# Editing an antibody against the ATP synthase F1 epsilon subunit

A glutamate sits midway along a target strand, flanked by hydrophobic side chains and met by the antibody's heavy-chain loops. The target is the ATP synthase F1 epsilon subunit from the canis group, and the binder is an antibody Fv. All structures and outcomes here are computed, not measured.

Target sequence: MKYLSVEFITPDAFLEVTNVLSITSYTVDGEFVILPGHEKYIIELRSGIIKLKVDTGLSLFYILNPILKVDLYNCKILANQFINACDVNAVILKKYKQDIEKILHCISDKALLKMAQMQLNFINQIVS

Starting design: VH: EVQLVESGGGLVQPGGSLRLSCAASGFSVSERVIHWVRQAPGKGLEWVAAISPSSGRTYYADSVKGRFTISADTSKNTAYLQMNSLRAEDTAVYYCSRTVGYNGLGVWGQGTLVTVSS VL: DIQMTQSPSSLSASVGDRVTITCRASQDVGSYVAWYQQKPGKAPKLLIYSASNLQSGVPSRFSGSRSGTDFTLTISSLQPEDFATYYCQQQARRPWTFGQGTKVEIK

The predicted pose of the binder on its target:
């Protein structure tokens, strides 16, 4: 029996999730499901929830600006941030929000400002 | 059965080099992140390096960065740790390991001893 | 680097005792902490991954828990084969650091 190996990769973090039976993710066109043996494919996903079915149940992650790449049994999810849903902590997310808000008025580059606003919107989705 | 077997350890002088091998069976090294972890005699565990063959990414502890190189050869189903410019503090048993679950190191080899001494 | 501080460094216990070992992360690591058992001359053995998930083949007397950045390994009723050294490890951020170890000895 073959499984997917899923790697979440951000600039400062890395998580490998093994024994994944399926990945359910979402694009602008709707739900996208990946099974072991999937042909090589690269796709930009919506920020939000991604679901990993593992032997012990369902694991949920919140992901920001994800790009998914799959090749047969290996899946890479490159993202600005990921959070396991069971690790959500309202105190930590509120602090992260406040830190972003403190630097907003110091950001002059339009691309960086857009990115900071996207992170705020993402946090607000998780905590609401 | 999933197994890892290390080899290539031995006695080497400071400044010398060794290449450790981690032969895998029961799975392909291309399917998992492979780690090297070391343990100095009488001391605790220290993470050394990791390779994700699927992404090509390699990771190193600061203590070995620039001196050690981790690699994998899928055709031989083997990971390697090239250790250069060895120092006395590199003396340890070196384990290779494979992840399970959420970055847990669930499969370990038996270890290979590297002794760096003049 | 994220430091993992284990306590105690050693303890003495009798067969049947409840044993707890703690590990504190210097920064938030989510639930990405594993626990290992190591006997002399042997490789480490994974007990718990992702803070509280029992590895296949590990006896149910072992359990793990998390409170913020504090992680606990519990052995509900110590058995003769449980006298060993125990390590925690975070795998949230590079480098993936271990605690210093806790040696569990027979009383």
């Amino acid at each position: 029996m073959k499984y997917l190996s899923v790697e979440f990769i951000t600039p400062d973090a890395f998580l490998e999730v093994t024994n994944v039976l399926s990945i359910t993710s979402y694009t602008v066109d709707g739900e996208f499901v990946i099974l072991p043996g999937h042909e090589k494919y690269i796709i930009e996903l919506r920020s939000g929830i991604i679901k990993l079915k593992v032997d012990t149940g369902l694991s949920l992650f919140y992901i920001l600006n994800p790009i998914l790449k799959v090749d047969l049994y290996n899946c890479k999810i490159l993202a600005n941030q990921f959070i396991n849903a069971c690790d959500v902590n309202a105190v930590i997310l509120k602090k992260y929000k406040q830190d972003i808000e403190k630097i907003l008025h110091c950001i002059s580059d339009k691309a960086l400002l857009k990115m900071a606003q996207m992170q705020l919107n993402f946090i607000n989705q998780i905590v609401s | 059965e999933v197994q890892l077997v290390e080899s290539g350890g031995g006695l080497v002088q400071p400044g010398g080099s060794l290449r450790l091998s981690c032969a895998a069976s029961g799975f392909s090294v291309s399917e998992r992140v492979i780690h090297w972890v070391r343990q100095a005699p009488g001391k605790g565990l220290e993470w050394v390096a990791a390779i994700s063959p699927s992404s090509g990414r390699t990771y190193y502890a600061d203590s070995v960065k620039g001196r050690f190189t981790i690699s994998a050869d899928t055709s031989k189903n083997t990971a390697y740790l090239q250790m250069n410019s060895l120092r006395a503090e590199d003396t340890a048993v070196y384990y290779c390991s494979r992840t399970v679950g959420y970055n847990g190191l669930g499969v370990w080899g038996q270890g290979t001893l590297v002794t760096v001494s003049s | 680097d994220i430091q993992m501080t284990q306590s105690p460094s050693s303890l003495s216990a009798s067969v049947g005792d409840r044993v707890t070992i703690t590990c504190r992360a210097s920064q938030d690591v989510g639930s990405y902490v594993a626990w290992y058992q190591q006997k002399p001359g042997k490789a480490p053995k994974l007990l718990i991954y992702s803070a509280s998930n029992l590895q296949s083949g590990v006896p149910s007397r072992f359990s793990g828990s998390r409170s913020g950045t504090d992680f606990t390994l519990t052995i509900s009723s110590l058995q003769p084969e449980d006298f060993a050294t125990y390590y925690c490890q975070q795998q949230a951020r590079r480098p993936w650091t271990f605690g210093q170890g806790t040696k569990v000895e027979i009383k």

Binder residues carry H: (heavy chain) or L: (light chain), and target residues have no prefix. Numbering is sequential along each chain. Each mutant is made from, and compared with, the working design: the best so far.

## L:Y32R and L:A92Y

Problem: Could L:Y32R with L:A92Y cost the binder some grip?

Solution: Yes, the predicted grip loosens. Beforehand, L:Tyr32 rests against Leu15 and L:Ala92 grazes Ala13 and Phe14. Losing the ring or crowding the small alanine's space may hurt, but the mutant cannot be placed reliably, so its contacts are unknown.

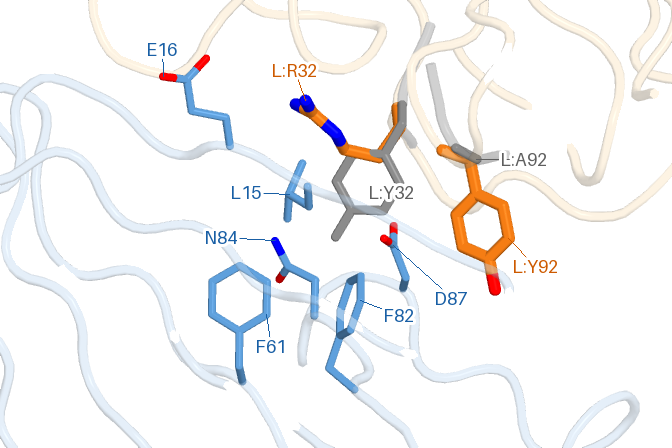
L:Y32R and L:A92Y are laid onto the earlier pose, with old side chains gray, new ones orange, and target residues including Leu15 and Phe82 blue. Here and below, any dashes link polar atoms that lie close in one sampled model; some don't hold up in repeat predictions, and the text doesn't count them.

## H:Y102F and L:D28S

Problem: What happens to binding with H:Y102F and L:D28S?

Solution: It is predicted to weaken. H:Tyr102 lies against Leu15, Val17 and Phe61 and hydrogen-bonds to Ser59, while L:Asp28 meets Ile92. The mutant's placement is uncertain, and neither edit can be blamed alone.

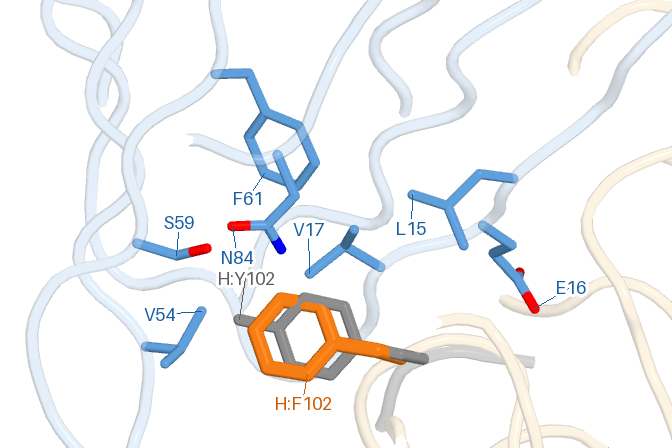
H:Y102F is shown with Leu15, Val17, Ser59 and Phe61.

## H:G101Q

Problem: Up, down or flat: how does H:G101Q affect predicted binding?

Solution: Up, by a lot. In CDR-H3, glycine could bond to Thr18 only through its backbone. Glutamine lies against Val17 and Thr18 and hydrogen-bonds to the threonine's backbone and side chain. This fuller fit probably explains the gain, although neighboring contacts also shift. The mutant becomes the working design.

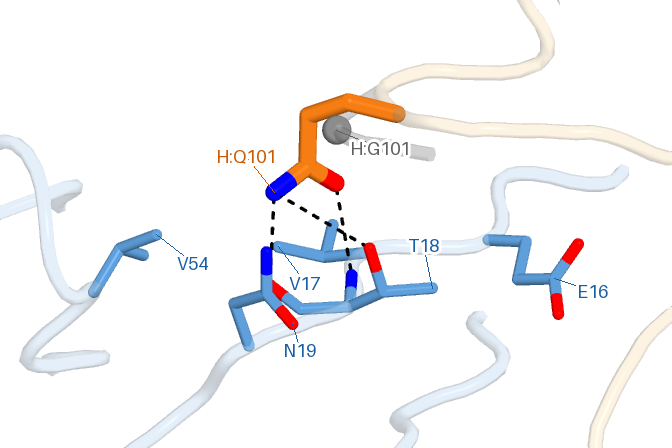
H:G101Q is shown with Val17 and Thr18.

## L:G30D and L:R93F

Problem: L:G30D with L:R93F would impair recognition. True?

Solution: True, predicted recognition suffers. L:Phe93 touches Asp12 and Ala13 but cannot replace arginine's salt bridge to Asp12. L:Asp30 brings negative charge near Asp87, which loses its salt bridge to L:Arg66. Both edits seem ill suited to this acidic surface.

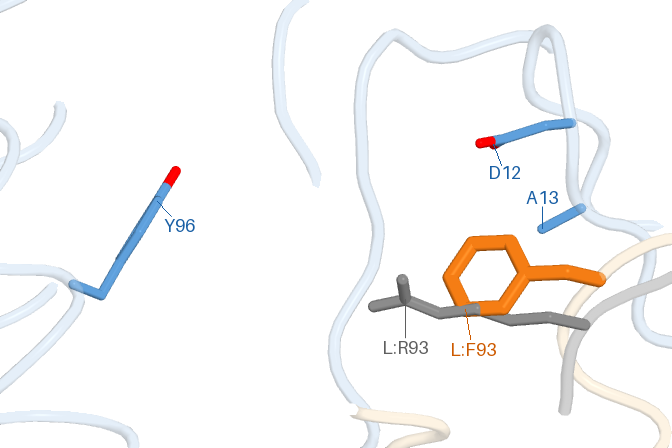
L:R93F is shown with Asp12 and Ala13.

## H:V100A and H:Y102F

Problem: Could H:V100A with H:Y102F loosen the binder's hold?

Solution: No, the modelled hold tightens. H:Ala100 keeps the backbone bond to Thr18. H:Phe102 gives up the Ser59 hydrogen bond but stays against Leu15 and Val17, so the hydroxyl appears dispensable. H:Asn103 regains a backbone bond with Glu16, suggesting a better-seated loop. Both edits carry forward.

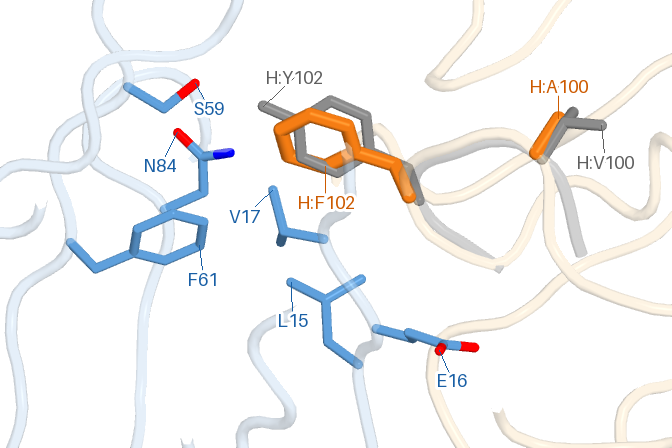
H:V100A and H:Y102F are shown with Leu15, Val17 and Ser59.

## H:V33H

Problem: What happens to binding if we go with H:V33H?

Solution: Predicted binding gets weaker. Histidine keeps valine's contacts with Phe14 and Glu16 and adds a hydrogen bond to Glu7. Burying a larger, polar ring beside Phe14 may cost more than that bond returns.

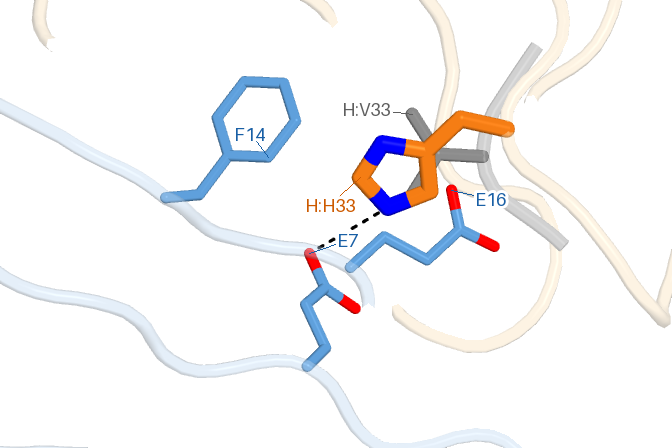
H:V33H is shown with Glu7, Phe14 and Glu16.

## H:S52R and L:S31H

Problem: Do H:S52R and L:S31H send predicted binding up or down, or leave it flat?

Solution: Down. H:Arg52 replaces serine's Glu7 hydrogen bond with salt bridges to Glu7 and Glu16. L:His31 keeps the Asp87 bonds and reaches Asn84 and Cys86. However, Lys76 loses its contact with H:Ser55 and now lies near the like-charged H:Arg57, which may outweigh those gains.

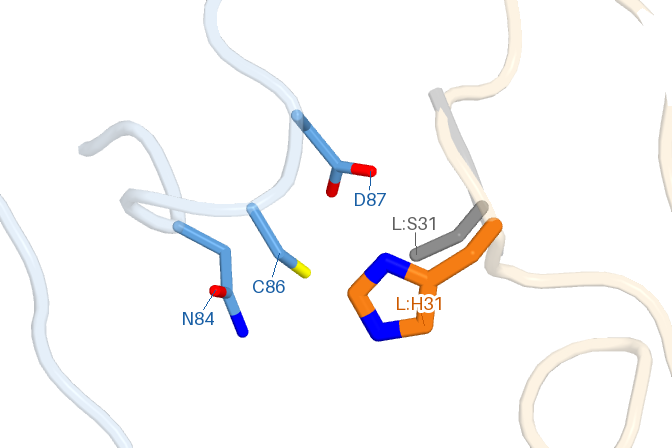
L:S31H is shown with Asn84, Cys86 and Asp87.

## H:R32Y

Problem: H:R32Y would impair recognition. True?

Solution: True, according to the prediction. Tyrosine leans on Thr18 as arginine did, so the contacts do not explain the drop. Positive charge near Glu16 may matter.

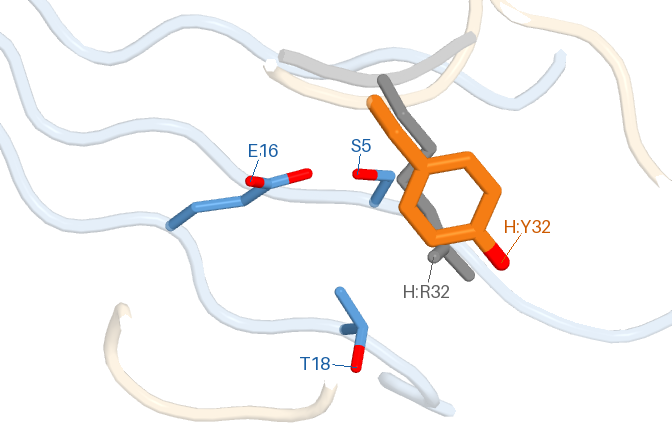
H:R32Y is shown with Ser5, Glu16 and Thr18.

## H:F102Y and L:Y32V

Problem: Could H:F102Y with L:Y32V cost some grip?

Solution: Yes, the computed grip loosens. H:Tyr102 restores the Ser59 hydrogen bond, but the short L:Val32 only skims Leu15, where tyrosine sat firmly. Uncovering that leucine is a plausible cost, though the edits are not separated.

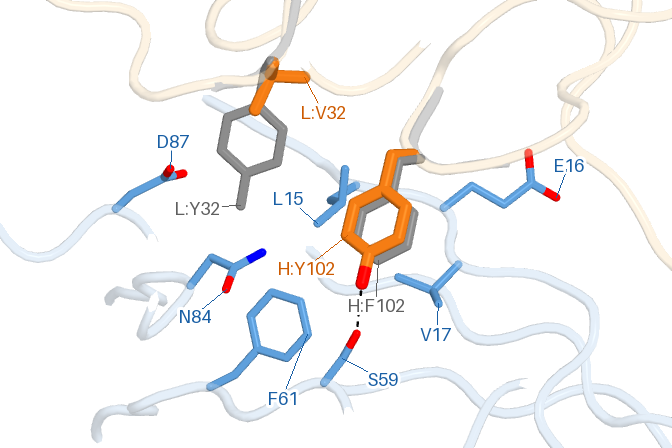
H:F102Y and L:Y32V are shown with Leu15, Val17 and Ser59.

## H:T99S and L:G30R

Problem: What happens to binding with H:T99S and L:G30R?

Solution: It is expected to weaken. L:Arg30 reaches Phe82's backbone and rests on Asp87, which glycine only grazed. H:Ser99 keeps the Glu16 hydrogen bond but loses threonine's packing, and H:Asn103 loses its backbone pairing with Glu16. A looser fit around that glutamate may be responsible.

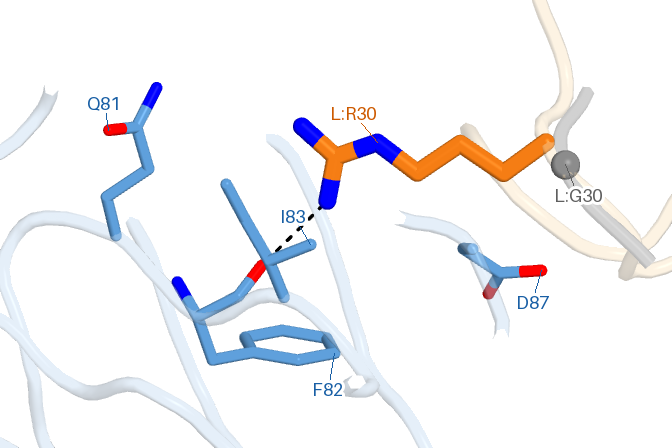
L:G30R is shown with Phe82 and Asp87.

## H:A100V and L:P95S

Problem: Up, down or flat: where do H:A100V and L:P95S take predicted binding?

Solution: Down. H:Val100 keeps the backbone bond to Thr18, and neither L:Pro95 nor its replacement steadily touches the target. The effect looks indirect, perhaps through loop shape: H:Thr99 loses packing against Glu16, and L:Arg94 lets go of Pro11 and Asp12.

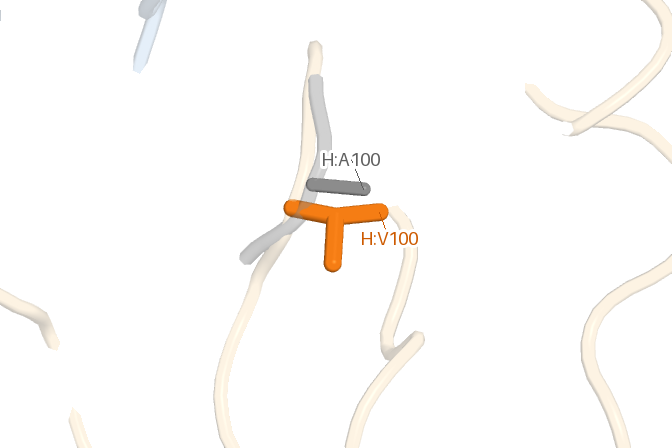
H:A100V is shown with no target residue close enough to draw.

## H:S52N and H:F102M

Problem: H:S52N with H:F102M would impair recognition. True?

Solution: True, modelled recognition declines. H:Asn52 still bonds to Glu7, and H:Met102 still covers Leu15 and Val17 while also reaching Phe61. The contacts offer no clear cause, although L:Arg94 slips off Asp12.

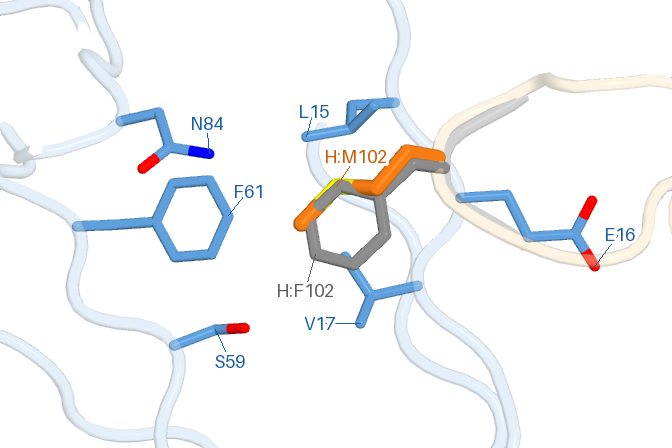
H:F102M is shown with Leu15, Val17 and Phe61.

## H:Y59W and L:R94G

Problem: Could H:Y59W with L:R94G weaken the grip?

Solution: No, the predicted grip stays about as before. L:Gly94 loses arginine's contacts with Pro11, Asp12 and Ala13, while H:Trp59 presses on Phe14, which tyrosine only brushed. Gain and loss may cancel. The working design is unchanged.

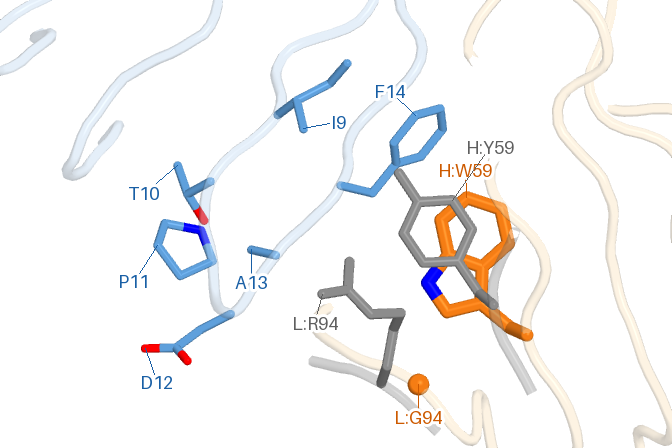
H:Y59W and L:R94G are shown with Pro11, Asp12 and Phe14.

## H:F102E and L:R94K

Problem: What happens if we go with H:F102E and L:R94K?

Solution: Computed binding gets weaker. H:Glu102 retains the backbone bond with Glu16 but leaves Leu15 and Val17, a hydrophobic patch unlikely to welcome a charge. L:Lys94 stays on Asp12 but loses Pro11 and Ala13, which may also contribute.

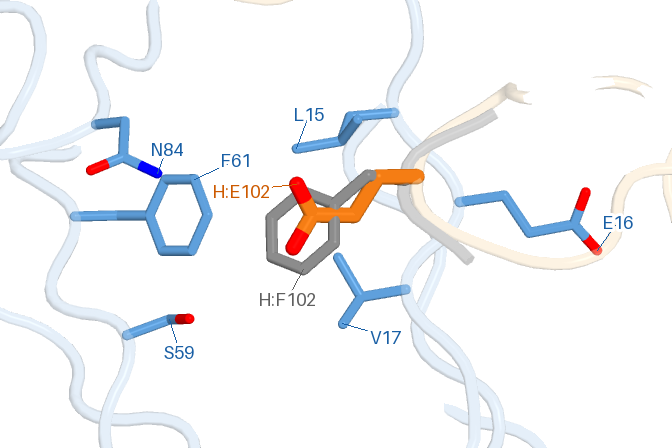
H:F102E is shown with Leu15, Glu16 and Val17.

## H:Q101H and L:Y32F

Problem: Up, down or flat: how do H:Q101H and L:Y32F affect predicted binding?

Solution: Down, steeply. H:His101 touches Thr18 and Asn19 but lacks glutamine's Thr18 hydrogen bonds and Val17 contact. L:Phe32 keeps Leu15 and adds Asn84. The lost glutamine bonds are a likely cause, though the pair cannot establish it.

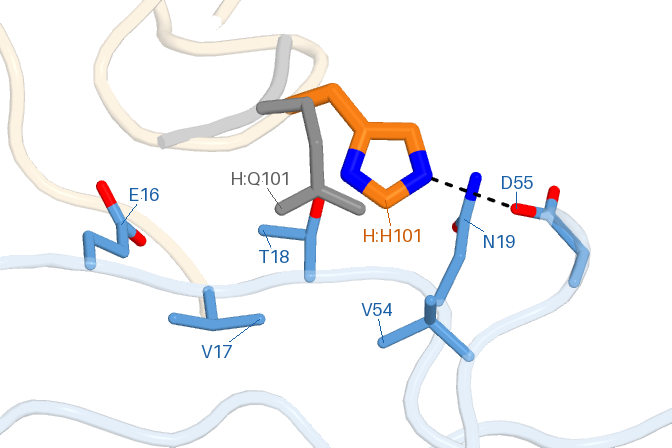
H:Q101H is shown with Val17, Thr18 and Asn19.

## H:F102G and L:Y49H

Problem: H:F102G with L:Y49H would impair recognition. True?

Solution: True, and the predicted loss is large. Glycine removes the ring covering Leu15 and Val17 and may slacken the loop. The framework residue L:Tyr49 had only brushed Thr56. No dependable bound arrangement emerges, so the explanation is tentative.

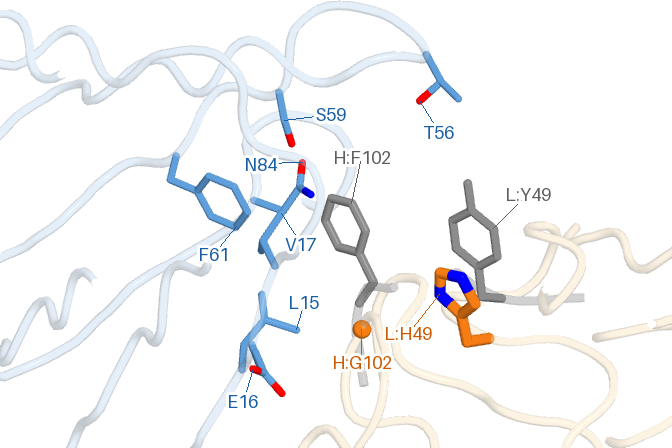
H:F102G and L:Y49H are shown with Leu15, Val17 and Thr56.

## H:E31R and L:V33R

Problem: Could H:E31R with L:V33R cost the binder some grip?

Solution: No, the predicted grip tightens. H:Glu31 hardly reached Ser5, Glu16 and Asn74, whereas arginine lies along Tyr73 and Asn74 and may better suit the acidic surroundings. L:Arg33, like valine, makes no lasting target contact, but could act indirectly, since L:Arg66 gains a bond to Cys86's backbone. Both edits are kept, and neither can be credited alone.

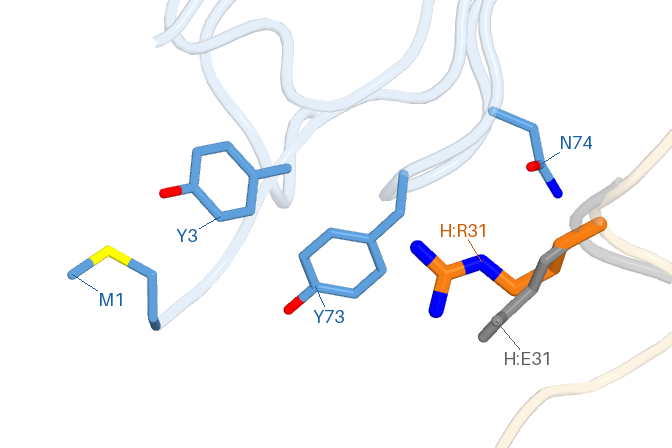
H:E31R is shown with Tyr73 and Asn74.

## The final design and what the target wants

The best design combines H:E31R, H:V100A, H:G101Q, H:Y102F and L:V33R. It is predicted to bind far better than the start, with a confidently modelled interface.

Final design: VH: EVQLVESGGGLVQPGGSLRLSCAASGFSVSRRVIHWVRQAPGKGLEWVAAISPSSGRTYYADSVKGRFTISADTSKNTAYLQMNSLRAEDTAVYYCSRTAQFNGLGVWGQGTLVTVSS VL: DIQMTQSPSSLSASVGDRVTITCRASQDVGSYRAWYQQKPGKAPKLLIYSASNLQSGVPSRFSGSRSGTDFTLTISSLQPEDFATYYCQQQARRPWTFGQGTKVEIK

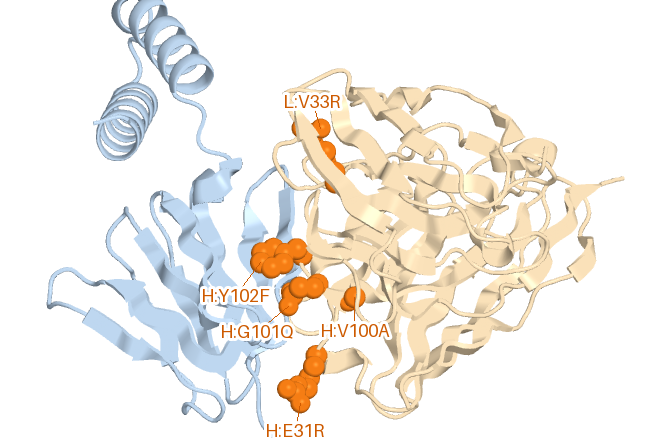
The final complex shows the target in pale blue, the binder in pale orange, and side chains that differ from the start as orange spheres.

The predictions favor a CDR-H3 fitted closely along the strand from Phe14 to Thr18. The clearest gain is H:Gln101, which both packs and hydrogen-bonds at Thr18. Beside it, they favor a small H:Ala100 together with a hydrophobic ring, H:Phe102, over Leu15 and Val17.

Glu16 is held by polar H:Thr99 and H:Asn103, positive H:Arg32 and compact H:Val33. Aromatic L:Tyr32 covers Leu15, while H:Tyr59 and L:Trp96 meet Phe14. At the edges, L:Arg93 and L:Arg66 pair with Asp12 and Asp87 respectively, and H:Arg31 reaches Tyr73.

The predictions disfavor histidine in place of H:Val33 and tyrosine in place of H:Arg32. Paired edits also caution against replacing H:Gln101, removing the rings over Leu15, enlarging H:Ser52 or breaking the light chain's salt bridges. Extra contacts alone do not ensure better predicted binding.